Substitutions in a nanobody designed against a core-binding (CB) domain-containing protein

Target, a core-binding (CB) domain-containing protein: MGIRKRKLTESMKLIVACYSRDQWQQLLATADDSKDLESTWEEWRENVDMWIATLKSAGADITEVSIDVDDFIEYCRIHNLPNNAETRSEYVTRIIRESA

Starting nanobody, numbered sequentially like the target: EVQLVESGGGLVQAGGSLGLSCSASGLLSRSDSMGWYRQAPGKQREFVARITRDGSTNYADTVKGRFTISRDNAKNTVYLQMNSLKPEDTAVYYCSSLLNNAFRYWGQGTLVTVSS

All structures and binding effects described here come from computation, and none has been measured.

1. The first mutant combines p.Arg50Tyr in CDR2 with p.Leu98Tyr and p.Tyr105Leu in CDR3, and predicted binding is greatly reduced. Tyr50 still lies against target Glu86 but cannot form arginine's salt bridge. Tyr98 trades target Glu86 for Ser89, and Leu105 loses steady contact with the target's Met12–Leu14 stretch. The binder shifts, and its Arg104 loses a backbone hydrogen bond to target Ile15. The starting nanobody remains the working design.

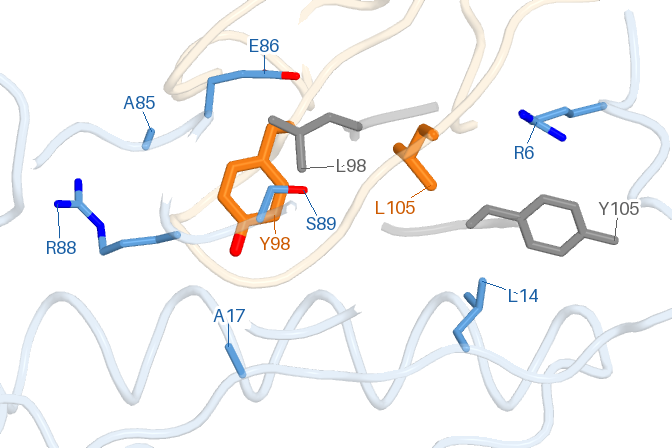
Substitutions p.Leu98Tyr and p.Tyr105Leu with target Leu14, Ala85, Glu86 and Ser89, showing old side chains in gray, new ones in orange and target residues in blue. Each close-up shows one of several predicted models, with close polar atoms joined by dashes; the text counts only contacts that most of the models share.

2. Together, the CDR3 substitutions p.Leu99Asn, p.Asn100Asp and p.Asn101Asp are predicted to be strongly deleterious. No reliable binding mode emerges. In the working design, Leu99 rests on target Trp51 and Leu55, Asn100 on Trp51, and Asn101 on Ala85. Removing a hydrophobic side chain and adding two charges beside these nonpolar residues may be costly, but the effects cannot be separated.

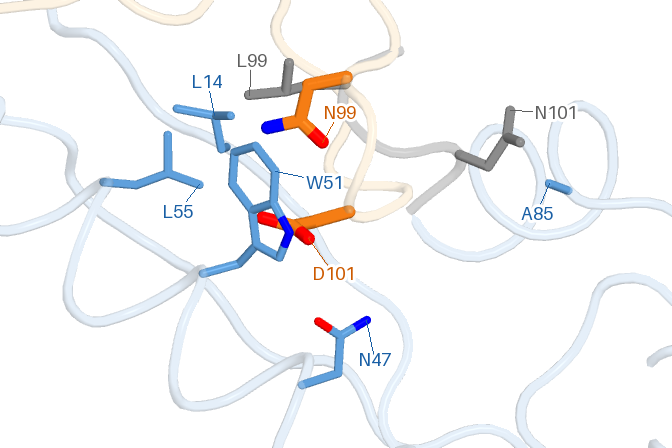
Substitutions p.Leu99Asn and p.Asn101Asp, laid onto the working design's pose, with target Trp51, Leu55 and Ala85.

3. With p.Leu98Glu and p.Asn100Ser, the nanobody is expected to be a much weaker binder. Its position on the target becomes uncertain. Leu98 normally sits against target Ala85 and Glu86, where a glutamate could meet charge repulsion, while the shorter serine might reach target Trp51 less well than Asn100.

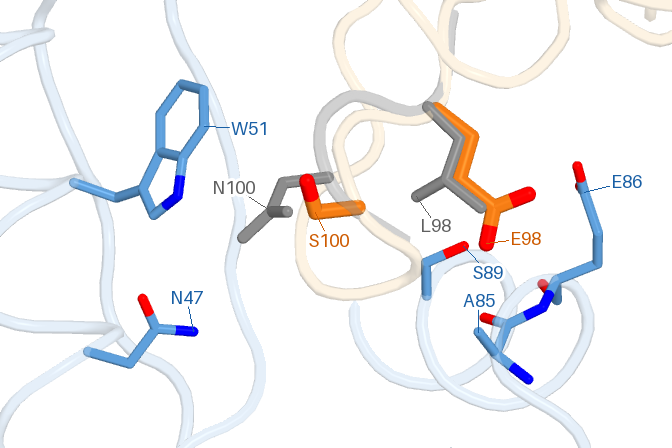
Substitutions p.Asn100Ser and p.Leu98Glu, superimposed on the working design's pose, with target Trp51, Ala85 and Glu86.

4. Predicted binding falls sharply for the CDR3 pair p.Phe103Leu and p.Tyr105Leu. The mutant cannot be placed with confidence. Phe103 had occupied a hydrophobic patch formed by target Leu14, Val16, Val48, Trp51, Ile52 and Leu55, with Tyr105 alongside on Met12–Leu14. Two leucines probably cover this surface less fully than two aromatic rings.

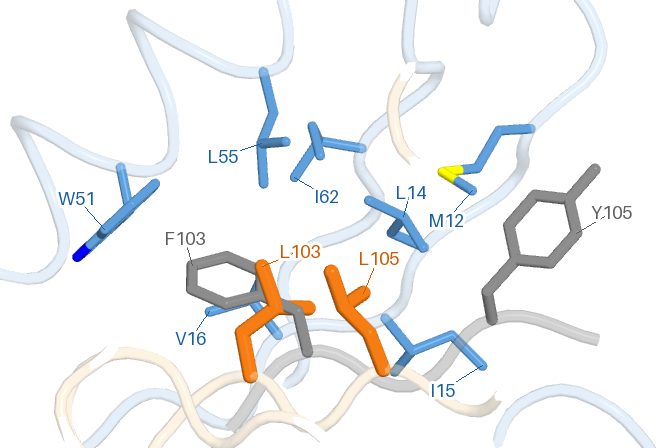
Substitutions p.Phe103Leu and p.Tyr105Leu with target Met12, Leu14, Val16, Trp51 and Leu55.

5. The single CDR3 substitution p.Ala102Phe is predicted to be roughly neutral. Alanine only grazes target Ile15–Ala17 and Ser89, whereas phenylalanine reaches a nonpolar group of target residues, Trp24, Leu37 and Trp44. The contacts do not explain why this extra packing brings no gain, and the working design is unchanged.

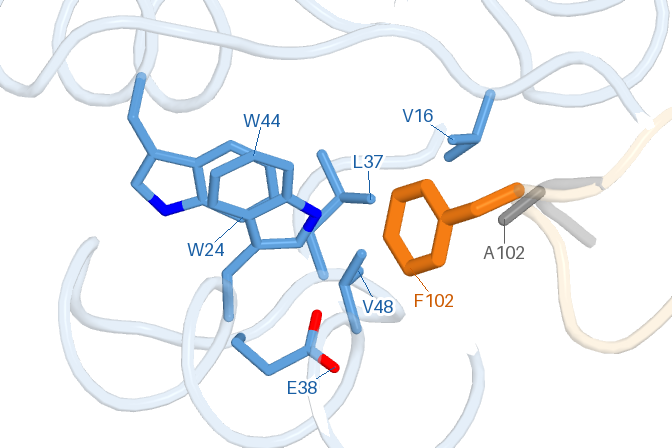
Substitution p.Ala102Phe with target Trp24, Leu37 and Trp44.

6. For p.Tyr105Phe, predicted binding is essentially unchanged. Without its hydroxyl, the ring keeps target Leu14 but leaves Met12 and Lys13. Binder Tyr37 gains a hydrogen bond to target Glu90, while binder Arg104 loses its backbone bond to Ile15. These changes may offset each other, and the substitution is not adopted.

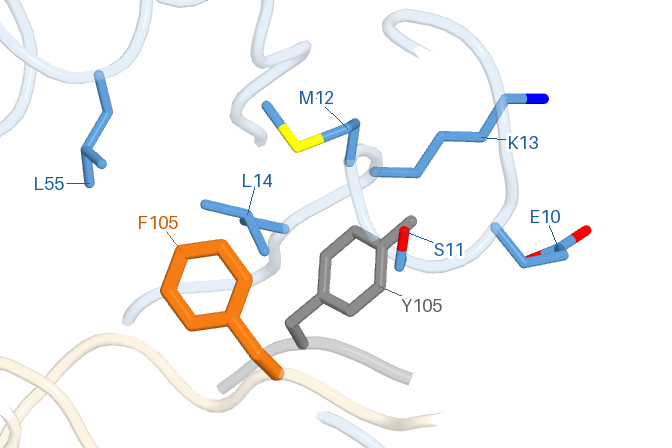
Substitution p.Tyr105Phe with target Met12, Lys13 and Leu14.

7. Combining p.Leu27Phe in CDR1 with p.Leu98Tyr is predicted to be highly deleterious. No dependable pose is obtained. Leu27 had touched target Leu55, and Leu98 target Ala85 and Glu86. Either larger ring could crowd its site, though neither is tested alone.

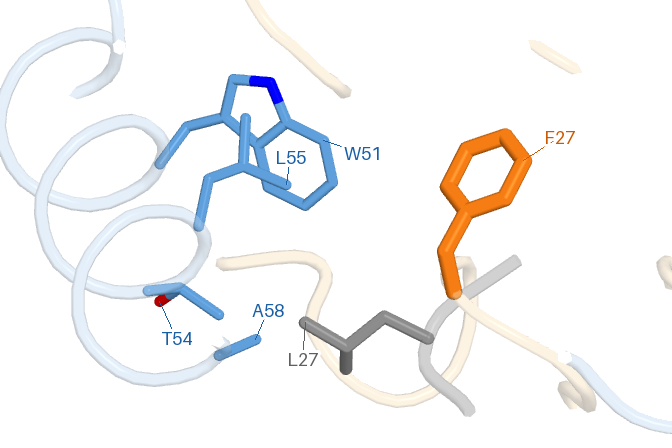
Substitution p.Leu27Phe with target Trp51, Thr54, Leu55 and Ala58.

8. The mutant carrying p.Asn100Lys, p.Asn101Arg and p.Ala102Phe is expected to be a stronger binder and becomes the working design. Lys100 keeps the contact with target Trp51. Arg101 stays on target Ala85 and extends to an acidic loop, forming a salt bridge with Glu38 and a hydrogen bond to the Asp36 backbone. Phe102 nestles among target Trp24, Leu37, Trp44 and Val48. Since Phe102 alone was neutral, the gain appears to require at least one of its new neighbours.

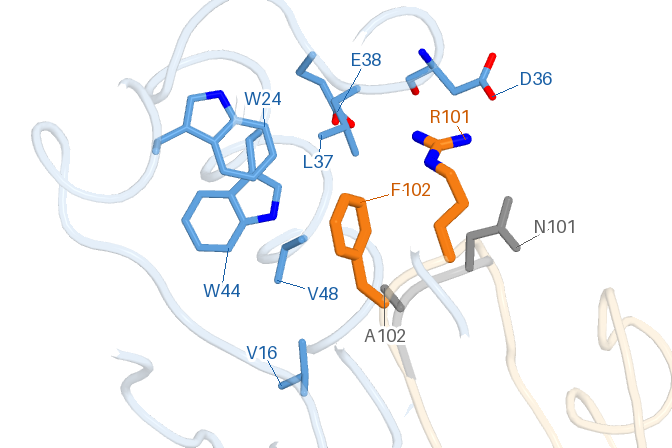
Substitutions p.Ala102Phe and p.Asn101Arg with target Trp24, Asp36, Leu37, Glu38 and Trp44.

9. Introducing p.Leu98Val, p.Leu99Thr and p.Phe102Pro greatly reduces predicted binding. The complex has no well-defined arrangement. Shorter, β-branched residues replace the leucines on target Ala85, Glu86 and Leu55, and proline removes the ring beside target Trp24 and Trp44. Lost packing and a constrained CDR3 backbone are both plausible causes.

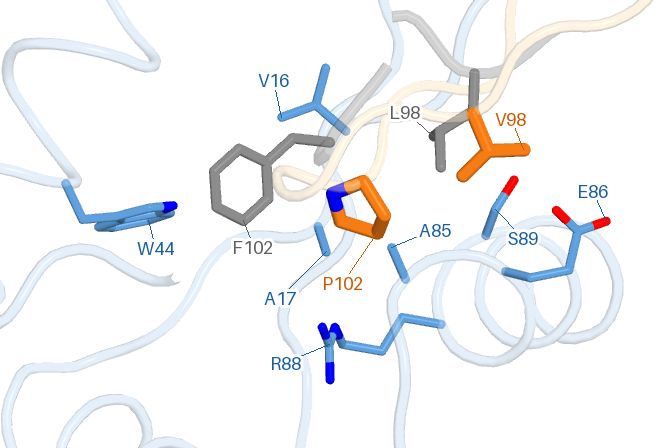
Substitutions p.Phe102Pro and p.Leu98Val with target Trp44, Ala85 and Glu86.

10. On its own, p.Arg101Gly is predicted to be deleterious. Glycine retains only a marginal contact with target Ala85, giving up the salt bridge to Glu38 and the hydrogen bond to Asp36. This suggests that arginine's reach and charge contribute, although glycine may also loosen the loop.

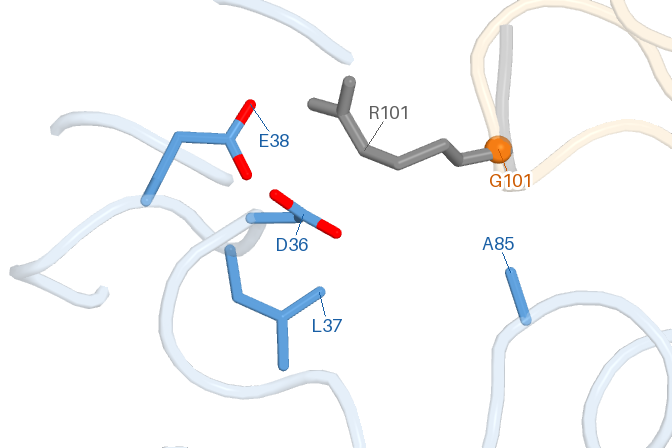
Substitution p.Arg101Gly with target Asp36, Glu38 and Ala85.

11. The charge reversal p.Arg101Glu is expected to give a far weaker binder. No trustworthy pose remains. A carboxylate would face target Asp36 and Glu38, so repulsion could explain why the loss exceeds that seen with glycine. Arg101 stays in the working design.

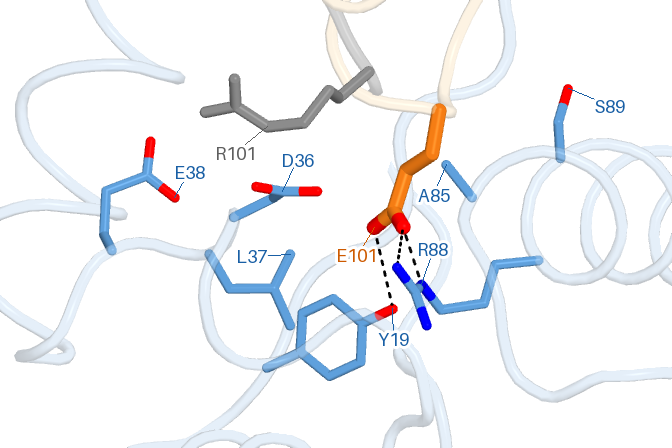
Substitution p.Arg101Glu with target Asp36, Leu37, Glu38 and Ala85.

12. Predicted binding is severely reduced by p.Leu98Phe with p.Phe103Trp. The binder's placement is again unresolved. Tryptophan may be too large for the site Phe103 fills among target Val16, Trp51 and Leu55, or Phe98 may fit poorly beside target Ala85 and Glu86.

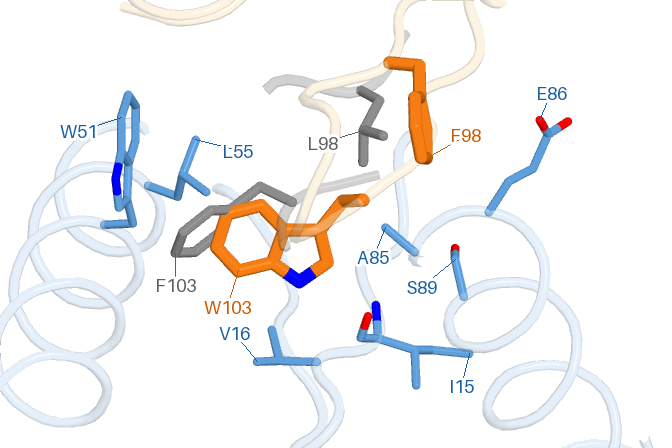
Substitutions p.Phe103Trp and p.Leu98Phe with target Val16, Trp51, Leu55, Ala85 and Glu86.

13. The substitution p.Leu99Ile is predicted to be deleterious. Leucine lies against target Leu55, whereas isoleucine merely brushes Leu14. The two are equal in size and similarly hydrophobic, so shape probably matters here, with branching next to the backbone a poorer fit.

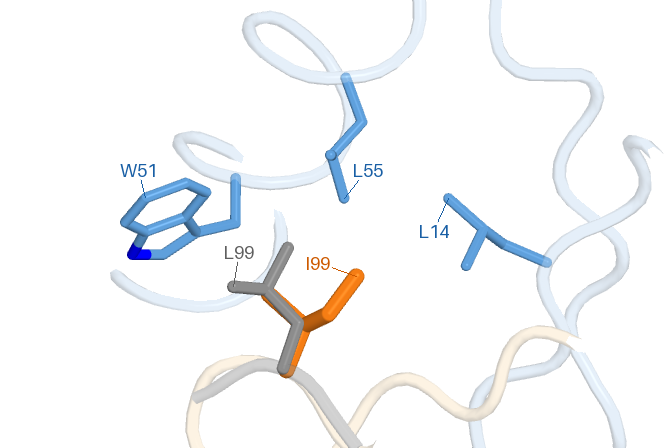
Substitution p.Leu99Ile with target Leu14, Trp51 and Leu55.

14. A mutant with p.Leu98Gln and p.Tyr105Phe shows a large drop in predicted binding. Gln98 leaves target Ala85 and hydrogen-bonds to Ser89, while Phe105 contacts target Met12, Leu14 and Leu55. The binder moves, and its Phe102 slides from target Trp24 and Leu37 toward Asn47 and Trp51. The new hydrogen bond apparently does not compensate for this rearrangement.

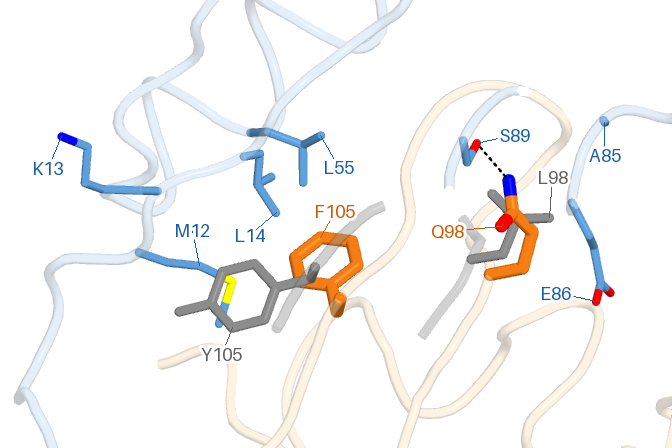
Substitutions p.Tyr105Phe and p.Leu98Gln with target Leu14, Leu55, Ala85 and Ser89.

15. When p.Tyr105Phe is made alone in the current working design, predicted binding is improved, and the substitution is kept. The ring exchanges target Lys13 for Leu55 while holding Leu14, a setting that should suit a nonpolar side chain. Binder Leu27 and Leu99 lose their packing on Leu55, and binder Arg104 gains target Glu90 but loses its backbone bond to Ile15. The neutral result in mutant 6 suggests that the benefit depends on residues 100–102. The comparison with mutant 14 also implicates Gln98 in that loss.

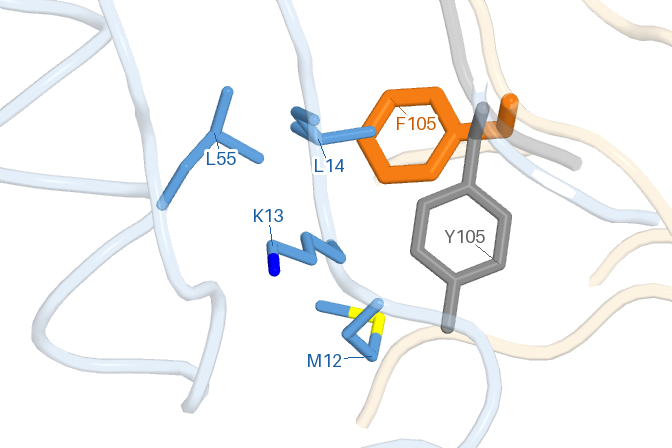
Substitution p.Tyr105Phe with target Lys13, Leu14 and Leu55.

16. Jointly, p.Ser31Ala in CDR1 and p.Lys100Glu are predicted to be beneficial, and both enter the working design. Residue 31 has no stable target contact before or after, and Glu100 rests on target Trp51 as lysine did. Framework Gln39 of the binder gains a hydrogen bond to target Arg97. The local contacts offer no clear explanation, and neither substitution can be credited individually.

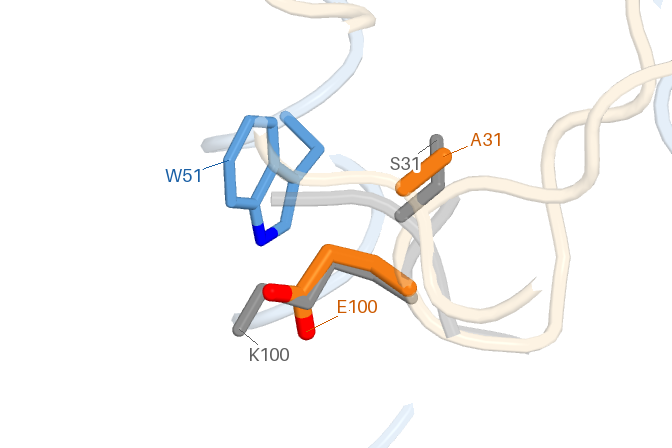
Substitutions p.Lys100Glu and p.Ser31Ala with target Trp51.

17. The reversion p.Phe102Ala is predicted to be strongly deleterious. Alanine cannot reach target Trp24, Leu37, Trp44 or Val48. Neighbouring binder Arg101 also loses its salt bridge to target Glu38 and its hydrogen bond to Asp36. Phe102 may therefore help position Arg101, which would explain why the ring matters here but was neutral beside Asn101 in mutant 5.

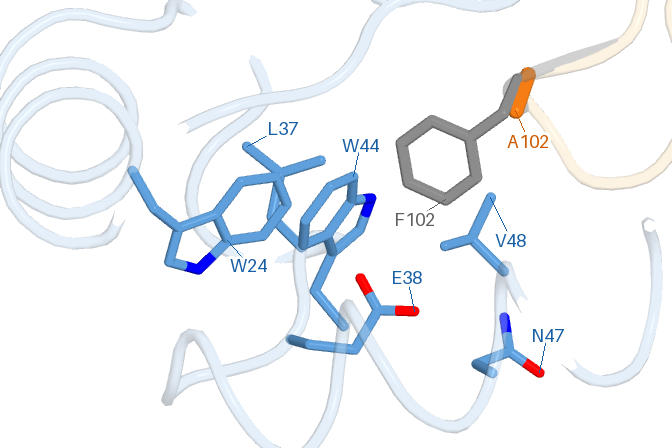
Substitution p.Phe102Ala with target Trp24, Leu37, Glu38, Trp44 and Val48.

18. With p.Ser33Gly in CDR1 and p.Glu100Arg, the nanobody is expected to be a weaker binder. Glycine removes the serine's hydrogen bond to target Glu86, while Arg100 maintains contact with target Trp51. The bond from binder Gln39 to target Arg97 also disappears. The lost hydrogen bonds may account for the decline, but an effect of charge at position 100 cannot be excluded.

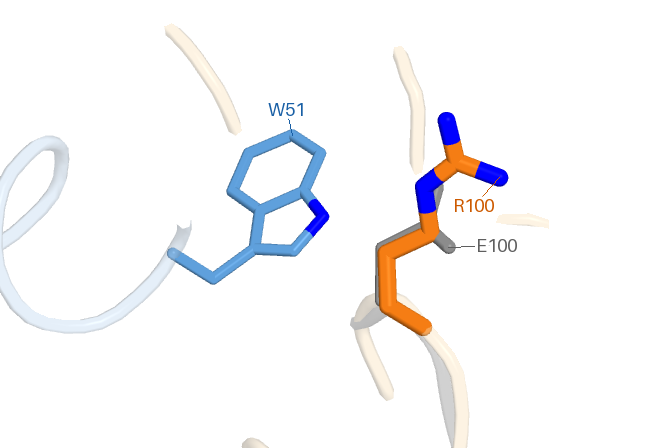
Substitution p.Glu100Arg with target Trp51.

19. The combination of p.Leu27Gly, p.Leu98Arg and p.Leu99Phe markedly reduces predicted binding. Gly27 gives up only glancing contacts with target Thr54, Leu55 and Ala58. Arg98 adds a salt bridge to target Glu86, and Phe99 lies on target Trp51 as leucine did, while binder Arg101 loses target Ala85. These modest changes do not explain so large a loss, and none of the substitutions is kept.

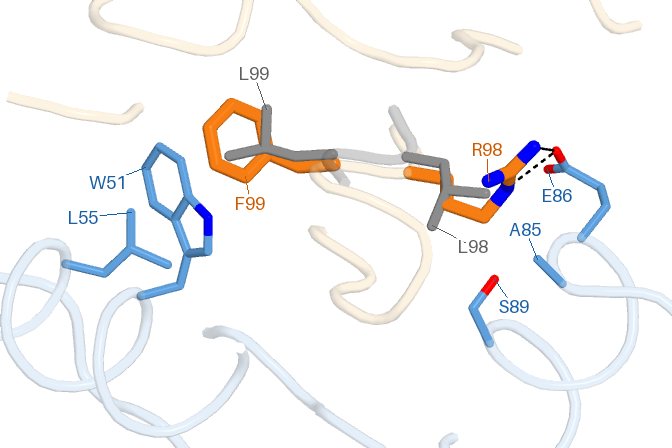
Substitutions p.Leu98Arg and p.Leu99Phe with target Trp51, Ala85, Glu86 and Ser89.

The best design overall is mutant 16, which carries p.Ser31Ala, p.Asn100Glu, p.Asn101Arg, p.Ala102Phe and p.Tyr105Phe relative to the start. Its interface is modelled with confidence, and its predicted binding is greatly improved.

Final nanobody: EVQLVESGGGLVQAGGSLGLSCSASGLLSRADSMGWYRQAPGKQREFVARITRDGSTNYADTVKGRFTISRDNAKNTVYLQMNSLKPEDTAVYYCSSLLERFFRFWGQGTLVTVSS

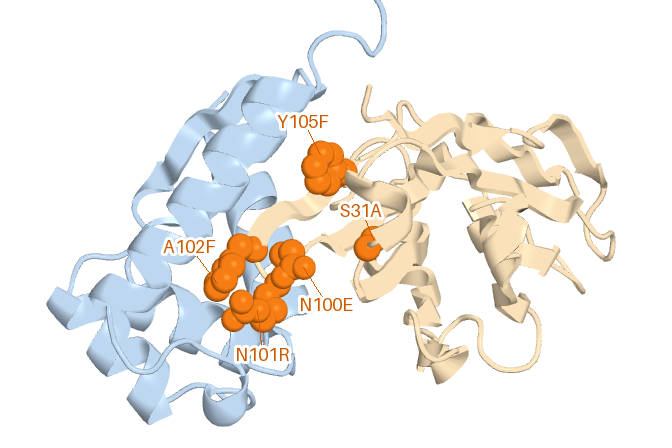
The whole final complex, with the target in pale blue, the binder in pale orange and side chains that differ from the start as orange spheres.

For this target, the predictions favor a CDR3 that covers the hydrophobic surface with three phenylalanines. Binder Phe102 sits among target Trp24, Leu37, Trp44 and Val48, Phe103 among Val16, Val48, Trp51, Ile52 and Leu55, and Phe105 on Met12, Leu14 and Leu55. Beside them, Arg101 supplies a long, positive side chain for the target's Asp36–Glu38 loop. These positions appear interdependent, since Phe102 and Phe105 were each neutral in the starting nanobody. Leucine is favored at binder positions 98 and 99, against target Ala85 and Trp51 respectively. Position 100 contacts target Trp51 with several polar side chains, and its preferred charge is not isolated.

The favored design also keeps polar partners for the target's Glu86–Arg97 helix. Binder Ser33, Arg50 and Arg104 converge on target Glu86, while framework Arg45 pairs with target Glu90 and framework Gln39 with target Arg97.

The predictions argue against glycine or especially glutamate at binder position 101, isoleucine at 99, glutamine at 98, and a return to alanine at 102 once Arg101 is present. Every other replacement of Leu98 or Phe103 also accompanies a large predicted loss, although only in combination with further substitutions.